The binder covers a surface of helices, strands and loops, where charged side chains lie close to aromatic and aliphatic ones. That surface belongs to a NUMOD4 domain-containing protein from Lactobacillaceae, and the binder is a 69-residue miniprotein with two helices. All structures and outcomes here are computational predictions, plausible but not measured in any experiment.

Target: MVSDESTRLGLSEIWKDIKGYEGLYQVSSFGRVRSKRRRGAKGGILKLTLDKKNTDYFKIRLCKNNHYQAFFVHRLVAQAFIPNPNGYPQVNHKDEDRHNNFINNLEWCTNRYNSNYKNHNWKNSISQKGRKWVYQYSLFGDVIARYKTVSEAAEAMHGCSSNISHVVHGKGSTAYGYVWKYAD

Starting binder: MSFKAVLALSRLEEEAYRRLRKRQYRALTKAMYAGDVEAMASLHERYRERRRFIREVFRELRRELREER

The starting binder has no reliably modelled placement on the target. Each step makes one or two swaps in the current lead, the best binder so far.

What do K22R in the first helix and Y47K in the second do together? They are expected to enhance affinity, and the variant becomes the current lead. The binder's K47 lies against the target's D97 and forms a salt bridge, which tyrosine cannot do, while R22 has no consistent partner. The new charge pair may help, but the swaps share the credit.

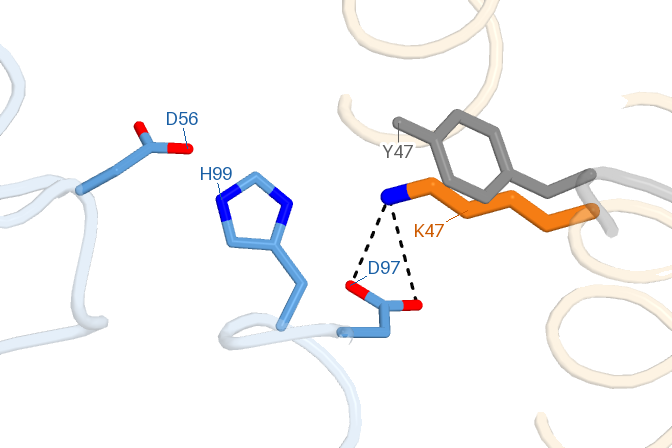
Y47K beside the target's D56, D97 and H99, with the old side chain in gray, the new one in orange and target residues in blue. Throughout, dashed lines are the polar contacts of just the one model drawn; only those that persist from model to model count as bonds in the text.

What if that lysine gives way to isoleucine, K47I? The modelled interaction gets much stronger, and this is the new lead. I47 still rests against the target's D97, without the salt bridge. The binder shifts, bringing its R21 against the target's D97 and R98, while its L28, M40 and A41 leave H99, F30 and F102, respectively. A compact, branched side chain may allow a fit worth more than the charge pair.

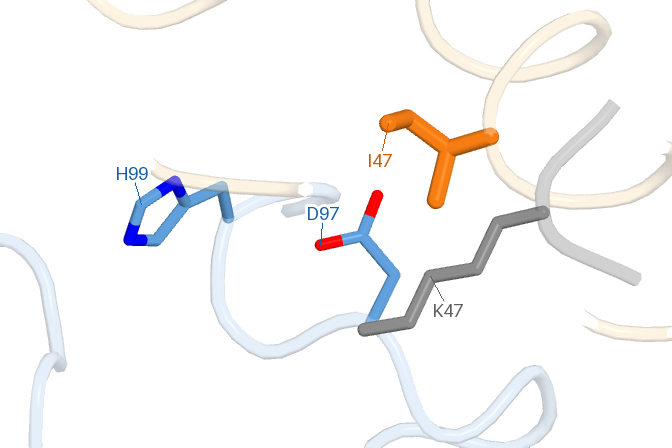
K47I with the target's D97 and H99.

How do R48E and R55F, both in the second helix, fare? They are predicted to be very harmful, leaving no dependable binding position. The binder's R48 had formed a salt bridge with the target's D95, and R55 with E96. Glutamate would put like charges together and phenylalanine offers no charge, so either swap could be responsible.

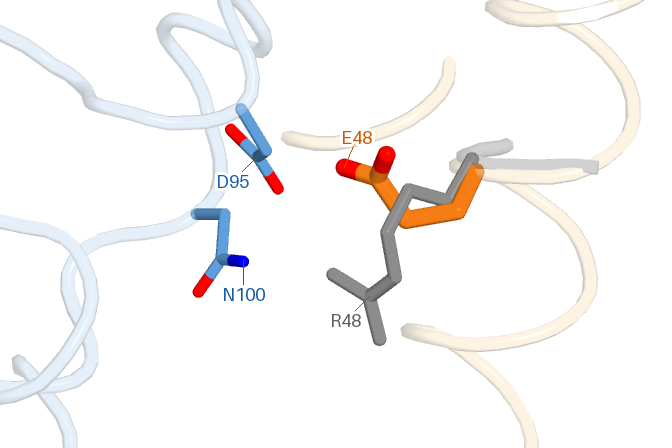
R48E laid onto the earlier pose, with the target's D95 and N100.

What about S10N alone, in the first helix? It underperforms badly in silico. The binder's S10 only brushed the target's H120, and N10 has no lasting contact. The binder moves so that its R21 leaves the target's D97 and R98, while its Q24 reaches D97 and H99, and L28 meets H99. The local contacts do not explain so large an effect.

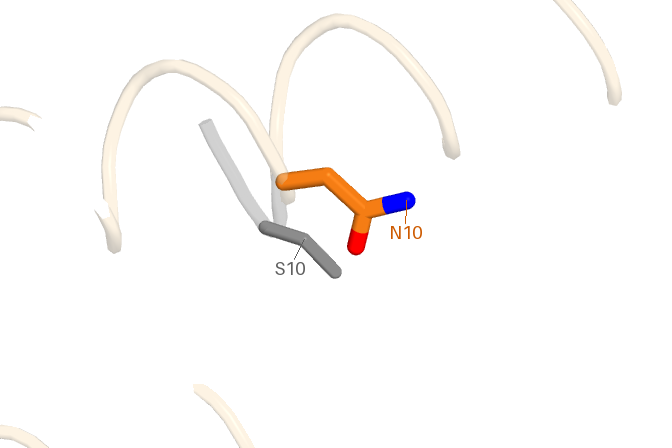
S10N, with the old binder laid onto the new pose and no target residue close enough to draw.

Next, what comes of R51K in the second helix with R69I at the binder's tip? The pair is expected to reduce affinity sharply. R51 had pressed against the target's E96, forming a salt bridge and a hydrogen bond to its backbone, whereas K51 merely grazes E96 and D97. Position 69 has no steady partner either way, and the binder shifts much as with S10N. Arginine's longer reach and broad hydrogen-bonding group probably matter here, though R51K is not tested alone.

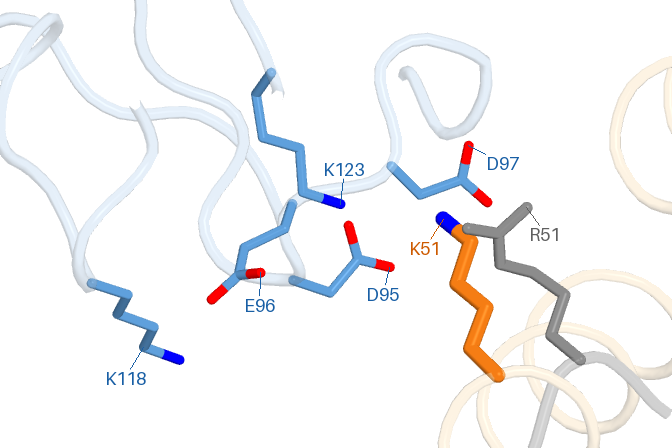
R51K with the target's D95, E96, D97, K118 and K123.

How does the binder respond to R11E in the first helix and M40L in the second? The modelled interaction gets far weaker, with no convincing placement left. R11 had no regular partner, while M40 lay against the target's F102. Branched leucine may fit that ring less well than flexible methionine, but the charge reversal could also be to blame.

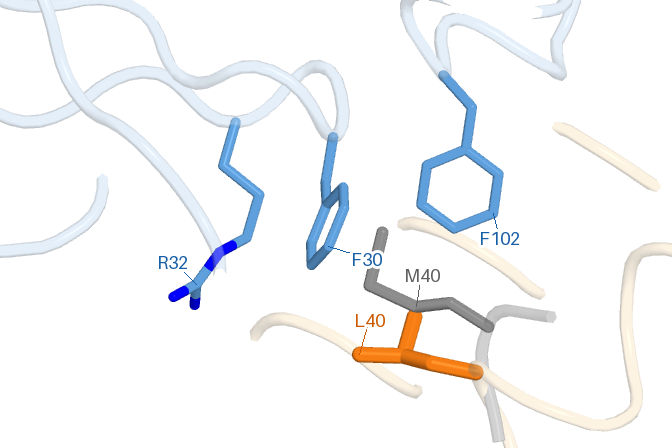
M40L laid onto the earlier pose, with the target's F30, R32 and F102.

What happens with V6I and R21M in the first helix? The variant falls far behind the lead in silico. The binder's R21 had touched the target's D56, D97, R98 and H99, forming a salt bridge with D56. M21 keeps only D97 and H99. In the shifted pose, the binder's I6 reaches the target's W122, and its L28 and H44 gain contacts too, apparently without making up for the loss.

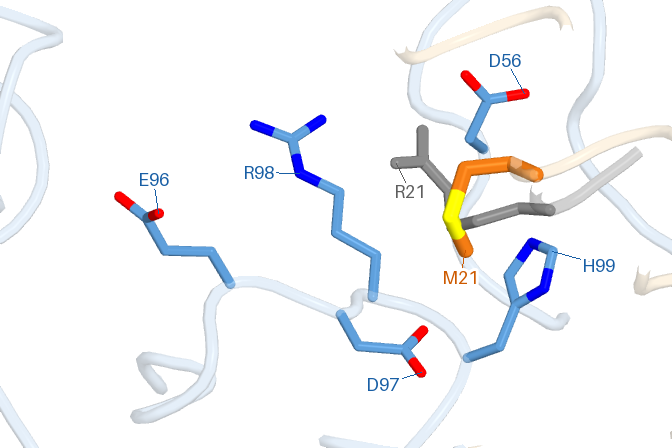
R21M with the target's D56, E96, D97, R98 and H99.

And R21V by itself? This is predicted to be very harmful as well. The short valine reaches only the target's H99, and the binder shifts, bringing its M40 onto the target's F30. Both replacements at position 21 lose the bridge to D56, suggesting that a long, positive side chain is valuable even beside the target's positive R98.

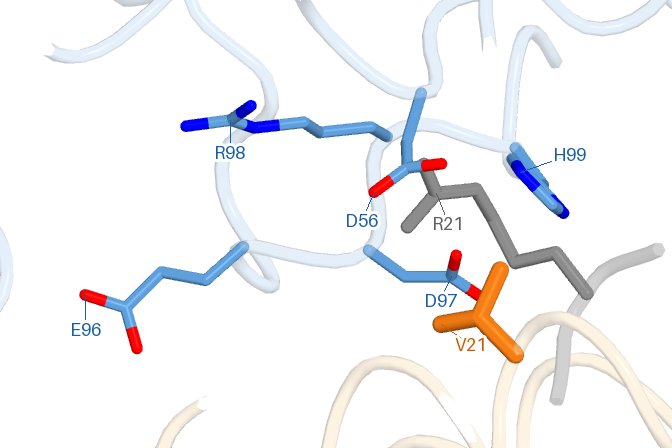
R21V with the target's D56, E96, D97, R98 and H99.

Where do S10H and G35Q, the latter in the loop between the helices, take the design? Predicted affinity drops steeply, and the binder has no trustworthy pose. Its S10 and G35 had only skimmed the target's H120 and R32, respectively. Those contacts explain little, although glycine may let the loop turn in a way that glutamine resists.

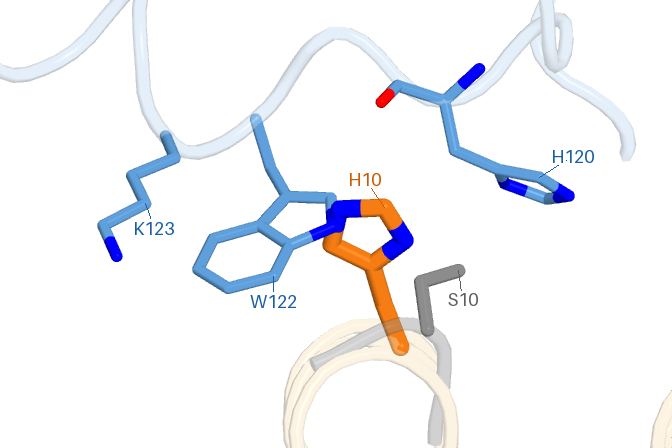
S10H laid onto the earlier pose, with the target's H120, W122 and K123.

What follows from I47K together with R66M, near the end of the second helix? The modelled interaction gets weaker, and the binder adopts a different pose. K47 regains the salt bridge with the target's D97, while position 66 has no stable contact before or after. This agrees with the earlier preference for isoleucine, though R66M may contribute.

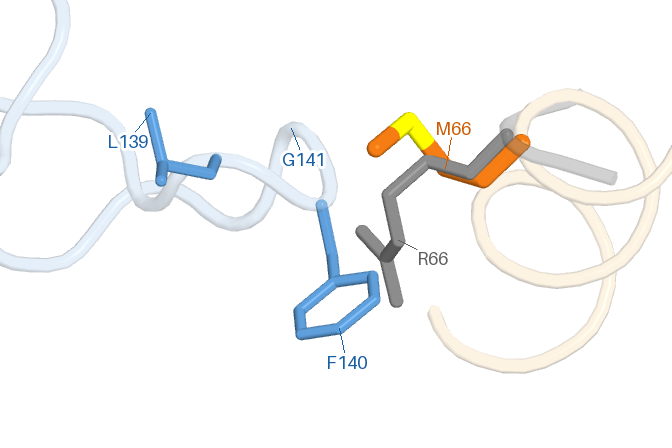
R66M, with the old binder laid onto the new pose, beside the target's L139, F140 and G141.

What do Y33R in the first helix and M40F in the second bring? They are expected to reduce affinity greatly, leaving no reliable placement, and neither is kept. The binder's Y33 had rested on the target's I45, and M40 on F102. Arginine is a poor match for an aliphatic partner, and a rigid ring may fit worse than methionine, but the effects cannot be separated.

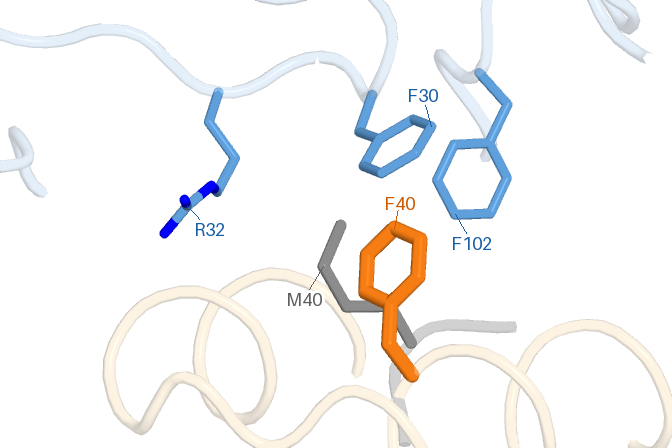
M40F laid onto the earlier pose, with the target's F30, R32 and F102.

How does S10N do when paired with R62F in the second helix? The pair outperforms the current lead in silico and replaces it. R62 had no steady partner, but F62 lies against the target's W122 and K123, where its ring can cover nonpolar surface. N10 just brushes K123. As the binder shifts, its M1 meets the target's I126 and its E13 forms a salt bridge with K123, while its R21 leaves D97. Since S10N alone was predicted to be harmful, the gain points to R62F.

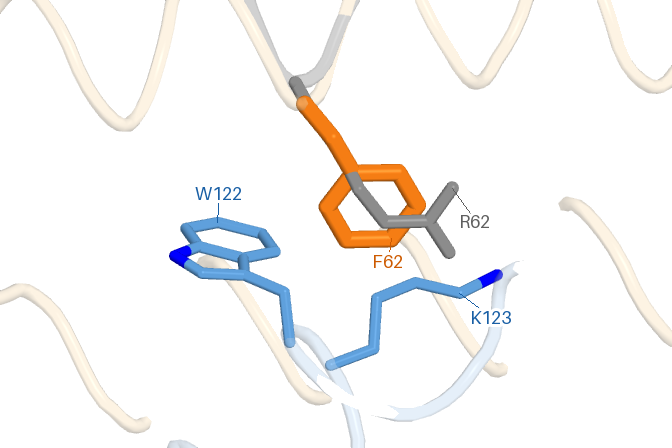
R62F, with the old binder laid onto the new pose, beside the target's W122 and K123.

What do M32I and V37I, on either side of the loop, change? They are predicted to be harmless but no real gain, so the lead stays. Like methionine, I32 sits against the target's R32, L48 and F58 and keeps a backbone hydrogen bond to R32. I37 covers the target's F30 as valine did. Elsewhere, the binder's L28 and H44 gain contacts and its Y25 loses a hydrogen bond. Both positions seem to tolerate a similar hydrophobic side chain.

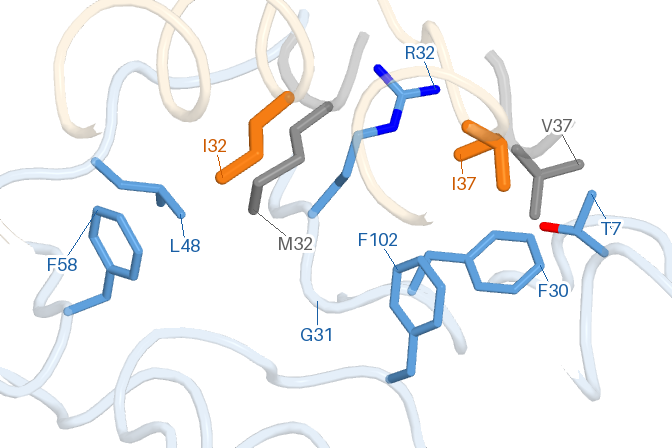
M32I and V37I with the target's T7, F30, G31, R32, L48, F58 and F102.

What is the effect of an aspartate in each helix, Y33D and R59D? They are expected to reduce affinity. Position 33 trades its contact with the target's I45 for a salt bridge with the target's K47, and position 59 loses a faint touch on N119. The binder shifts, and its M1, R22 and R48 no longer lie against the target's I126, L50 and D95, respectively. The new bridge apparently does not repay these losses.

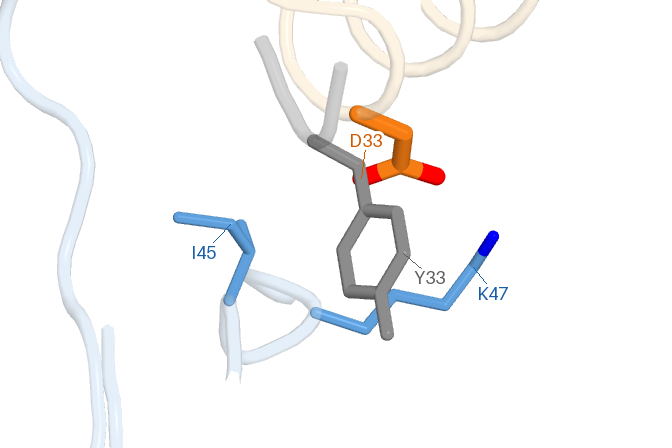
Y33D, with the old binder laid onto the new pose, beside the target's I45 and K47.

What about R18Q and L28E, both in the first helix? The modelled interaction gets much weaker, and no credible pose remains. The binder's R18 had only grazed the target's D56, while L28 sat against F58. Placing a negative charge against that ring is the likelier problem, though losing a positive charge near D56 may add to it.

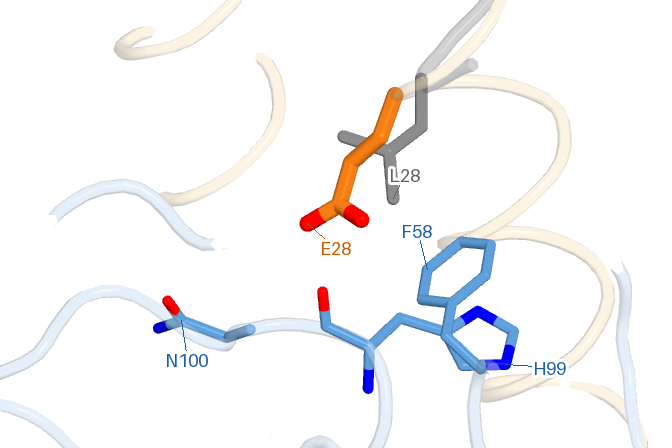
L28E laid onto the earlier pose, with the target's F58, H99 and N100.

The best design overall carries S10N, K22R, Y47I and R62F. It far outperforms the start in silico and has a confidently modelled interface.

Final binder: MSFKAVLALNRLEEEAYRRLRRRQYRALTKAMYAGDVEAMASLHERIRERRRFIREVFRELFRELREER

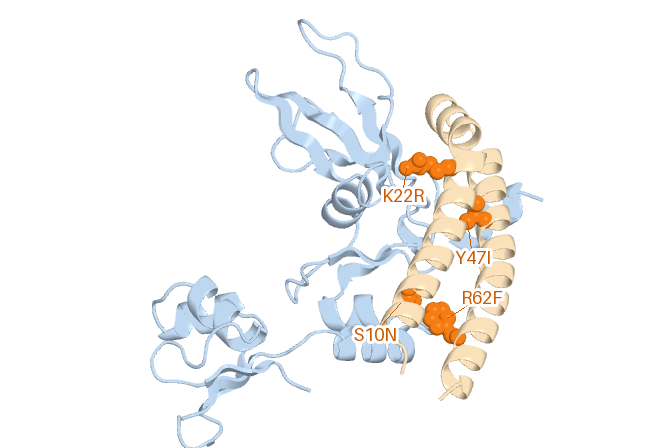
The final complex, with the target in pale blue, the binder in pale orange and the side chains that differ from the start as orange spheres.

The predictions favor arginines facing this target's acidic residues: binder positions 21 and 22 at D56, position 48 at E5 and D95, and positions 51 and 55 at E96. The evidence is most direct for position 21. Position 47, beside the target's D97, is the exception, where isoleucine is preferred to lysine.

They also favor nonpolar cover from the binder's Y25, L28 and M32 around the target's F58, Y33 on I45, valine or isoleucine at 37 on F30, and M40 on F102. An aromatic ring at 62 suits the target's W122 and K123. The changes to avoid, though mostly tested in pairs, are replacing the bridging arginines, putting charges at 28 or 33, and giving up M40 or the loop's G35. A new salt bridge is no guarantee of a better predicted fit.